# A helical minibinder against a bacterial sigma factor

A phenylalanine stood out from one of the target's helices, with nonpolar neighbours around it and a pair of aspartates further along the same face. The target was an RNA polymerase sigma factor from Bacteroidota, possibly just one domain of it. Every structure and binding effect described here came from computation, and none from measurement.

Target sequence: MKRDHQRTDVENITDEMLVSRIVEVNDTYWFGILYDRYARIVYYKCLSFTKSVEEAQDLTHDIFVLLFAKLRTFKGQSRFSTWLYSFVYNFCVNHMQRNLNKYRQVFVPTEDFADETAEIEDEVILELKEDTLKKAMEEIDPADKMILLMKYQDDFSIKDISTTLQIGQSAAKMRLKRAKHRIMELYNKIN

Starting binder, 63 residues: MEDAMEYVFRFLDMLISYVKRYGNEGEASFILKKIKKIIKSTKDPEELFEKFPEILQEFLKKQ

Modelled complex:
């Protein structure tokens, strides 16, 4: 029998070993274990974009369905959690952008103008008042929200951000710089 | 065994919801008919672990 359903062994498997098993066996048992590990985390990431409990639940499940088909593309060049969160963020942003296009076009014109602005130190962002920052994050464009969450919630490197966005590292640095200025602008407007 | 079958049924629920949300009516109807046929014809419940994922992969290839 290919399947080993012993509970004790399952609890000790690393994410990377679990994913390798899922890809090899292509079944729902090992995938169910991965779901149990990450479903709550994925849900709260979705909720940060959707603001709707029902929509976040639907997105979470949509993500896991697509994840099952995409796990074989994980090559182990990063921790599995980094790869997974990149996958989740891309899905959420695509979802939000389709909804925004349904009602109106949203352009982010500041991308071309931010290269002359001063750098904002990480400590400035990390020391902001939590309640006000939450409100500013709810109003910021999904693409900027994604970059800020990757950097400050999940500790992505510039290389990780570059890979996630499929852009060069210099471009990733510029987008992070612009996102920091945008969140500060929104924060100061609310504060 | 109960926990393992729970994973199968949870995956099935997610698959059906996904197909209804992202498939057109013809695709959704075809996939649902295929799921029903597999459930009726499968004697060993452990075979279901593999069959529903195969349906998902076929659906996604069409996208």
């Amino acid at each position: 029998m290919k399947r080993d359903h012993q509970r004790t062994d399952v609890e000790n498997i690393t994410d990377e070993m679990l994913v390798s098993r899922i890809v090899e066996v292509n079944d729902t048992y090992w995938f169910g274990i991965l779901y149990d590990r990450y479903a709550r985390i994925v849900y709260y990431k979705c909720l940060s974009f959707t603001k709707s409990v029902e929509e976040a639940q639907d997105l979470t499940h949509d993500i896991f369905v697509l994840l099952f088909a995409k796990l074989r593309t994980f090559k182990g060049q990063s921790r599995f959690s980094t790869w997974l969160y990149s996958f989740v963020y891309n899905f959420c942003v695509n979802h939000m952008q389709r909804n925004l296009n349904k009602y109106r076009q949203v352009f982010v014109p500041t991308e071309d103008f931010a290269d002359e602005t001063a750098e904002i130190e990480d400590e400035v962002i990390l020391e902001l008042k939590e309640d006000t920052l939450k409100k500013a994050m709810e109003e910021i464009d999904p693409a900027d929200k994604m970059i800020l969450l990757m950097k400050y919630q999940d500790d992505f490197s510039i290389k990780d951000i570059s890979t996630t966005l499929q852009i060069g590292q210099s471009a990733a640095k510029m987008r992070l710089k612009r996102a920091k200025h945008r969140i500060m602008e929104l924060y100061n407007k609310i504060n | 065994m109960e926990d393992a079958m729970e994973y199968v049924f949870r995956f099935l629920d997610m698959l059906i919801s996904y197909v209804k949300r992202y498939g057109n009516e013809g695709e959704a109807s075809f996939i649902l008919k295929k799921i029903k046929k597999i459930i009726k014809s499968t004697k060993d419940p452990e075979e279901l672990f593999e069959k529903f994922p195969e349906i998902l992969q076929e659906f996604l290839k069409k996208q």

That phenylalanine was the target's F68, and the aspartates were its D58 and D62. The binder had three helices and met the target with helices 1 and 3. Each variant carried one edit to the binder and was compared with the parent, meaning the best design up to that point.

## Helix 3 and the end of helix 1

E46->K reversed a charge in helix 3, where the glutamate only grazed the target's R3. In this model, the edit appeared to leave the binder worse at binding, and it was dropped. The variant could not be placed reliably on the target. Lysine may have been unwelcome near an arginine, though so faint a contact explained little.

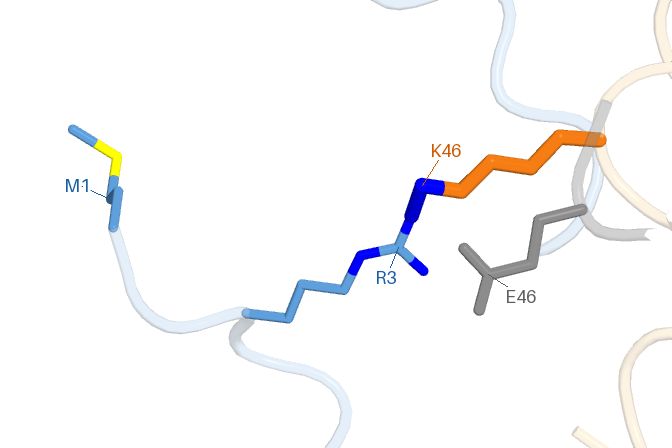
E46->K beside the target's M1 and R3, with the old side chain gray, the new one orange and target residues blue. Each close-up shows one of several predicted models, with close polar atoms joined by dashes; the text counts only contacts that most of the models share.

Y22->R replaced a helix 1 tyrosine that lay against the target's D62 and hydrogen-bonded to it. The predicted consequence for complex formation was a large loss, so the parent stayed. No dependable bound arrangement emerged. Arginine beside aspartate looked reasonable chemically, but this parent may have relied on the tyrosine to hold its position.

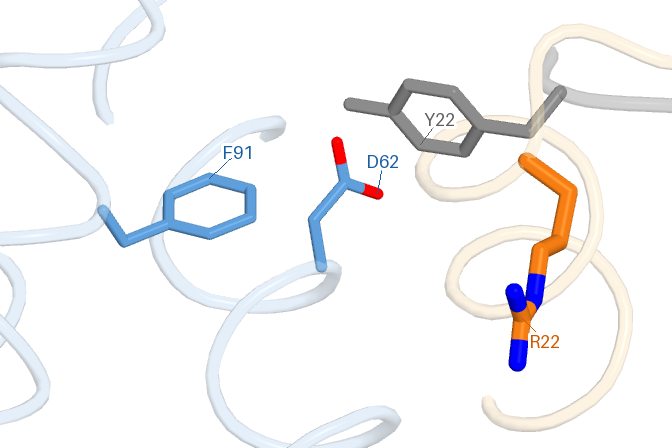
Y22->R, overlaid on the parent's pose, with the target's D62 and F91.

L60->I altered a helix 3 leucine that rested on the target's L66. Against the parent, its modelled binding was judged worse, and leucine was kept. Isoleucine still reached L66, so the contacts did not explain the result. Its branch next to the backbone may have suited the helix less well.

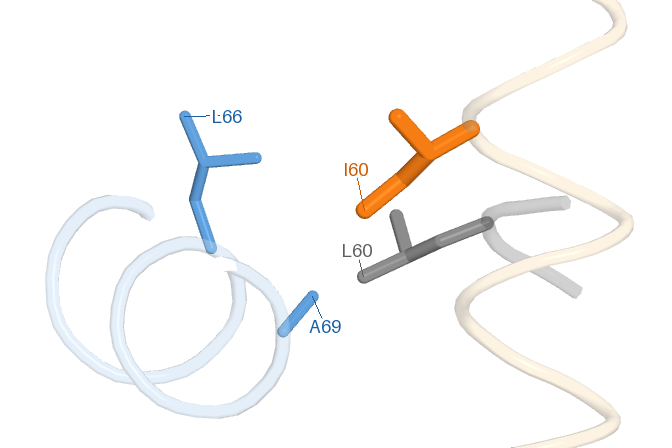
L60->I with the target's L66 and A69.

P53->Y exchanged a helix 3 proline that sat against the target's F68. The edit tended to improve predicted binding, and this variant became the parent. Tyrosine kept the F68 contact and extended to the target's R72, lying against it and forming a hydrogen bond. A ring with a polar tip plausibly suited this border between nonpolar and charged surface, and removing proline may also have steadied the helix.

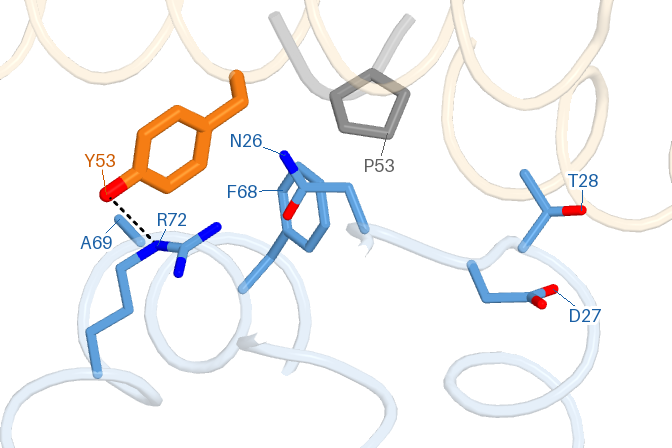
P53->Y with target residues including F68, A69 and R72.

## Helix 1, between the aromatic and acidic patches

F11->Y added a hydroxyl to a ring nestled against the target's V65 and F68. The variant was predicted to lower affinity and was set aside. Tyrosine kept those contacts, touched the target's F31 and hydrogen-bonded to the backbone of V65, while the binder's L56 lost touch with the target's A69. The new bond probably did not repay the cost of putting a polar group in a greasy pocket.

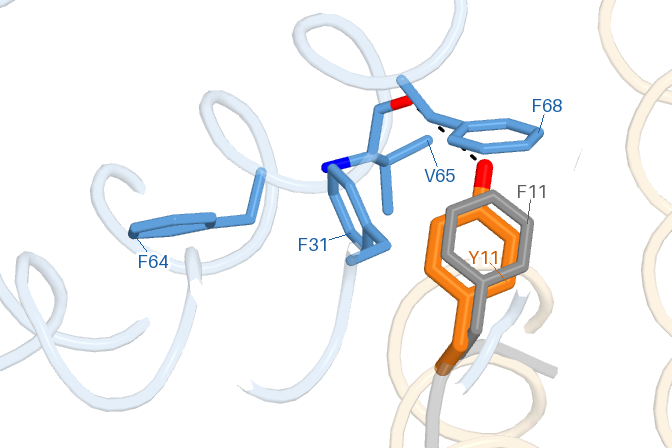
F11->Y among the target's F31, F64, V65 and F68.

F11->K put a charged chain in place of the same ring on the target's V65 and F68. Predicted affinity worsened sharply, and phenylalanine remained. The model found no convincing way to dock this variant. Lysine offered no flat surface, and its charge would presumably have been stranded among nonpolar side chains.

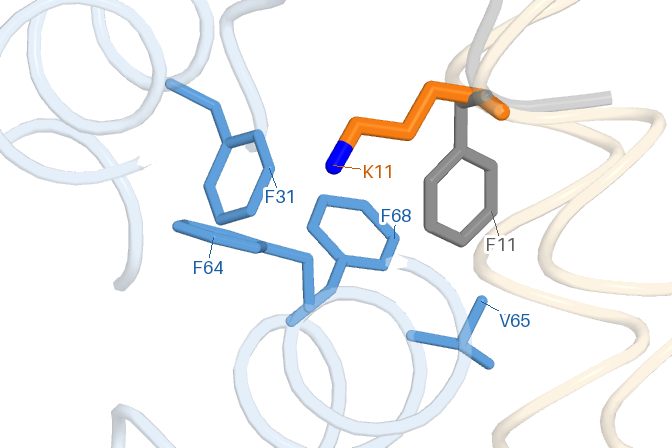
F11->K with the target's F31, F64, V65 and F68.

R21->M removed an arginine that lay along the target's D58 and formed salt bridges with D58 and D62. In this model, the edit appeared to leave the binder far worse at binding, and it was not retained. The position of the complex became uncertain. Methionine was long and flexible like arginine but uncharged, which suggested that the aspartates needed a positive partner.

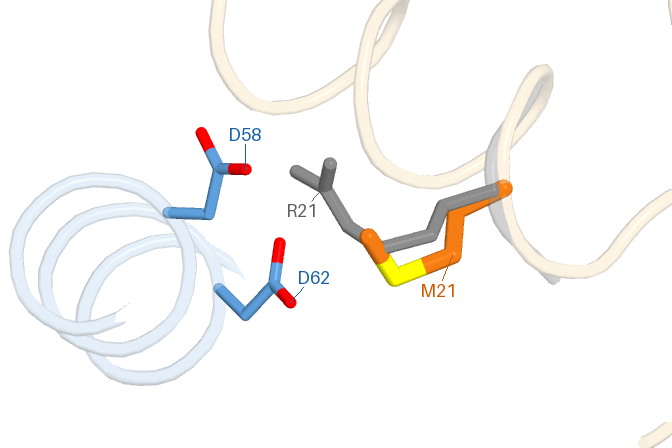
R21->M, overlaid on the parent's pose, with the target's D58 and D62.

Y7->F took the hydroxyl from a ring that touched the target's Y29 and G32 and hydrogen-bonded to its D36. The predicted effect on complex formation was a gain, making this the new parent. Phenylalanine lay against the target's T28, F31, G32 and F68. The binder's F49 gained contact with F31, and its Y53 bonded to the backbone of F68. Meanwhile, the binder's R10 lost its salt bridge to D36, and its F11 left the target's V65. Freed from D36, the ring may have settled further into the aromatic patch, outweighing those losses.

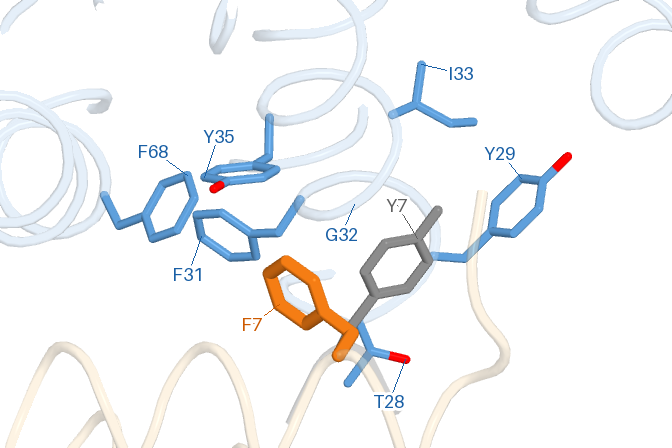
Y7->F with target residues including T28, F31, G32 and F68.

F11->N substituted a small amide for the ring, which in this parent leaned on the target's F68. Its computed binding was judged far worse than the parent's, and it was discarded. No trustworthy complex was obtained. Together with tyrosine and lysine, asparagine suggested that this pocket called for bulk without polarity.

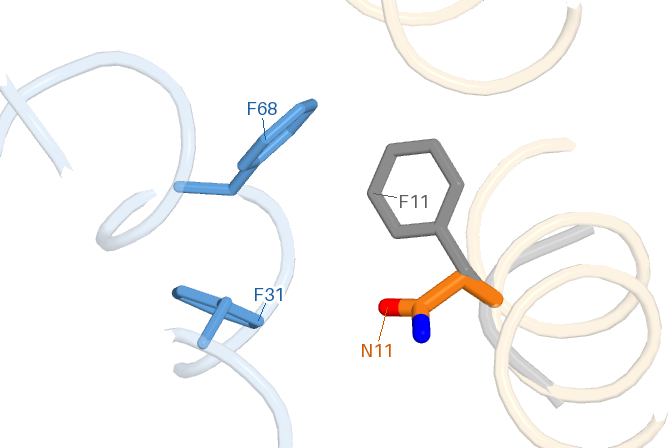
F11->N with the target's F31 and F68.

M14->Q changed a methionine that lay against the target's Y35 and H61. The edit tended to weaken modelled binding greatly, so methionine stayed. The variant had no well-defined position on the target. Glutamine was similar in length, which pointed to polarity as the likely problem: an amide gave up more on leaving water than methionine's sulfur and methyl group did.

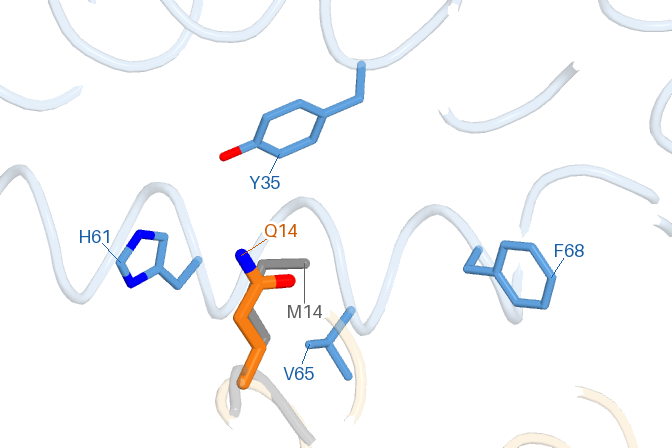
M14->Q with the target's Y35, H61, V65 and F68.

R21->L replaced the arginine that both touched and paired with the target's D58 and D62. The variant was predicted to lower affinity steeply and was not carried forward. Its docking was unresolved, as with methionine. Leucine generally suited helices, but it could not compensate the aspartates, again implying that charge mattered here.

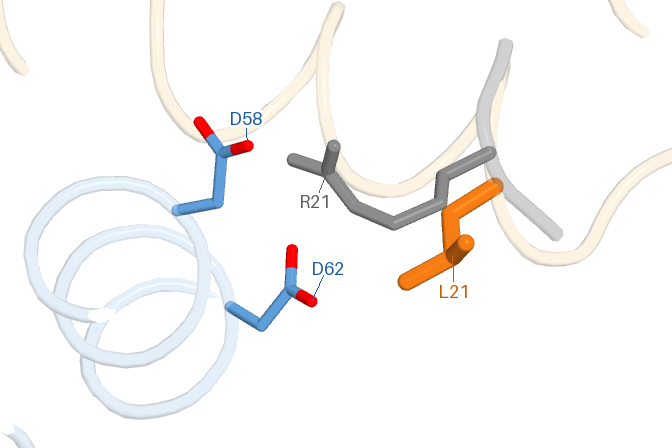
R21->L with the target's D58 and D62.

Y22->R was tried again, now in a parent carrying P53->Y/Y7->F, where the tyrosine still touched and hydrogen-bonded to the target's D62. Predicted affinity improved, and the variant became the parent. Arginine formed a salt bridge with D62 and lay against the target's F91, despite the like charge of the target's R98 nearby.

Contacts also shifted further along the interface. The binder's V8 met the target's T28, and its F11 regained F31 and V65. The binder's F7 left T28 and F68, and its Y53 lost the bond to the F68 backbone. The two intervening edits may have anchored the binder well enough for arginine to be useful, though their separate roles were not tested.

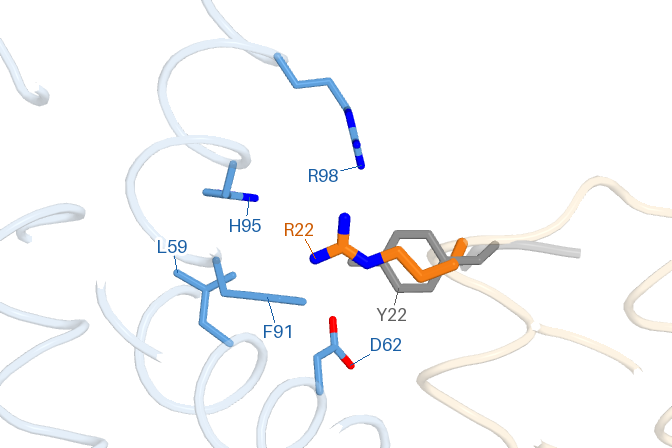
Y22->R with target residues including D62, F91 and R98.

## The flanks of the site

F49->Y added a hydroxyl to a helix 3 ring set against the target's T28, F31 and F68. In this model, the edit appeared to leave the binder much worse at binding, and phenylalanine was kept. Tyrosine touched the same residues. The binder's E50 lost a hydrogen bond to the target's N26, and its Y53 bonded to the target's R72 but left A69. These shifts hardly explained so large an effect, but the aromatic patch may again have disfavored a hydroxyl.

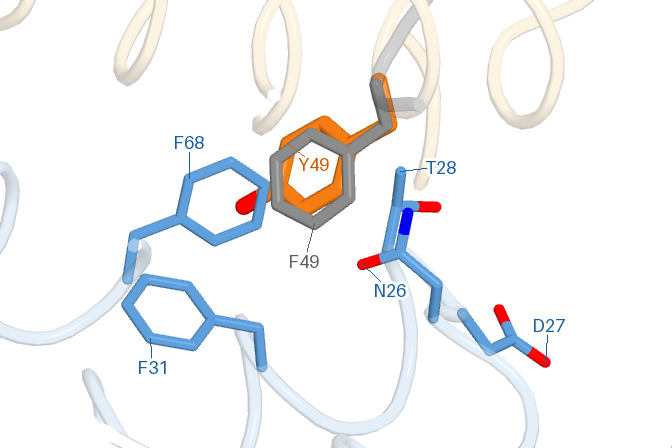
F49->Y with target residues including T28, F31 and F68.

R22->K kept the charge of an arginine that paired with the target's D62, touched F91 and lay near R98. The expected consequence for complex formation was a loss, and arginine remained. Lysine engaged neither D62 nor F91 but was still near R98. The binder's Y53 again traded the target's A69 for a bond to R72. Charge alone seemed insufficient, and arginine's longer reach and flat tip probably mattered in this parent.

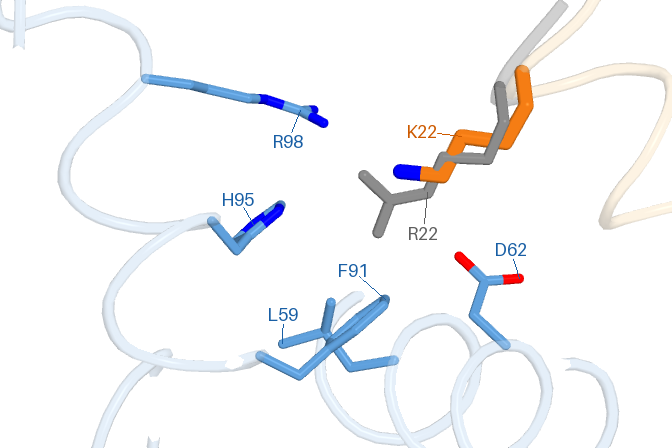
R22->K with target residues including D62, F91 and R98.

A4->G removed a helix 1 methyl group that just brushed the target's T28. Its predicted binding was judged worse than the parent's, and it was dropped. Glycine made no lasting contact, and the binder's E46 no longer rested on T28. Added flexibility may have loosened the start of the helix.

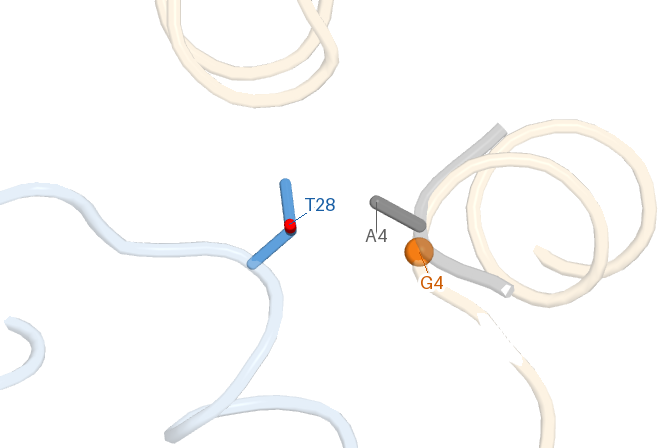
A4->G with the target's T28.

E46->K was revisited in the current parent. The glutamate now lay against the target's D27 and T28, close to the like charge of D27, and hydrogen-bonded to the side chain and backbone of T28. The edit tended to worsen computed binding severely and was not kept. As before, no reliable complex emerged. Lysine might have complemented D27, but it could not accept hydrogen bonds as glutamate did. That loss may have deepened a penalty already seen before those bonds existed.

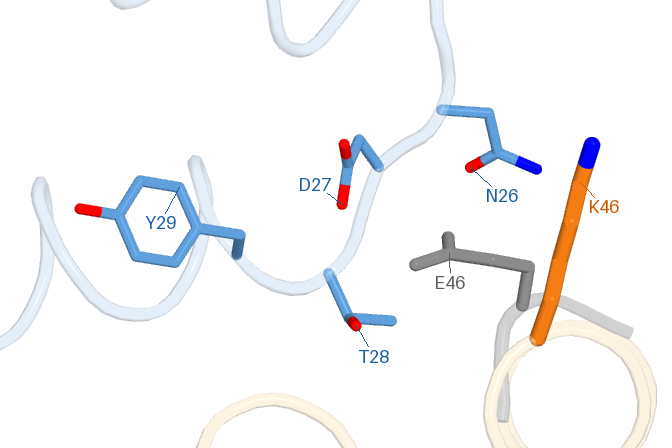
E46->K with the target's N26, D27, T28 and Y29.

I39->V shortened a helix 2 side chain that had no persistent contact with the target. The variant was predicted to leave affinity about the same, and the parent was retained. Valine also stayed clear of the target, so the binder presumably absorbed this small change away from the interface.

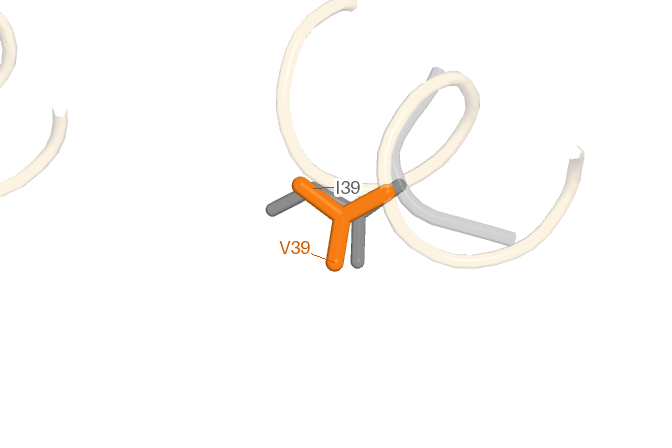
I39->V, with no target residue near enough to be drawn.

D3->K reversed a charge near the start of helix 1, where aspartate made no steady contact with the target. Modelled affinity worsened, and aspartate stayed. Lysine made no contact either, while the binder's E46 stopped resting on the target's T28. The effect was probably indirect, since negative charge generally stabilized the first turn of a helix and positive charge did not.

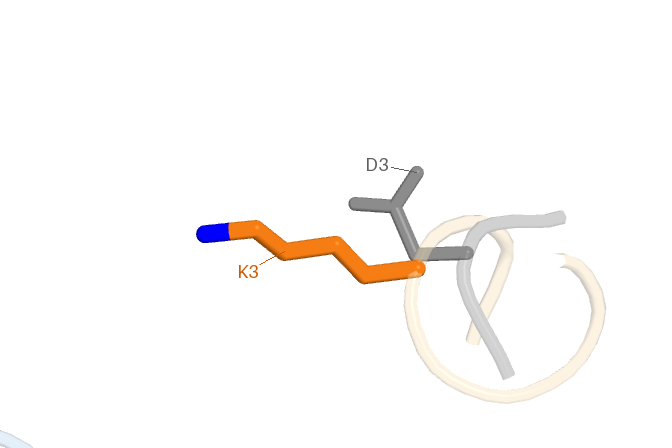
D3->K, with no target residue within drawing range.

## The interface as a whole

The best design carried P53->Y/Y7->F/Y22->R. It was predicted to bind far better than the starting binder, with a confidently modelled interface.

Final binder: MEDAMEFVFRFLDMLISYVKRRGNEGEASFILKKIKKIIKSTKDPEELFEKFYEILQEFLKKQ

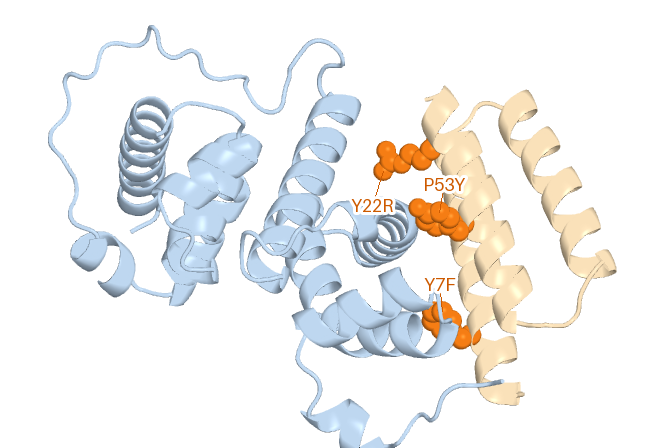
The whole final complex, with the target pale blue, the binder pale orange and side chains that differ from the start as orange spheres.

The predictions favored a nonpolar centre. The binder's F7, F11 and F49 covered the patch around the target's F31 and F68, and phenylalanine did better than tyrosine at each position. Binder position 14 favored methionine over glutamine against the target's Y35, H61 and V65, and position 60 favored leucine over isoleucine against its L66. Tyrosine suited binder position 53, where the surface opened toward the target's R72.

At the acidic end, the predictions favored arginine at binder position 21, paired with the target's D58 and D62. Arginine at position 22 was also favored, though only once Y53 and F7 were present. At the opposite end, they favored the binder's E46 as a hydrogen-bond partner for the target's T28, with its D3 and A4 left intact. The things to avoid were polar groups in the nonpolar centre, a nonpolar side chain at position 21, lysine at positions 3, 22 or 46, and glycine at position 4.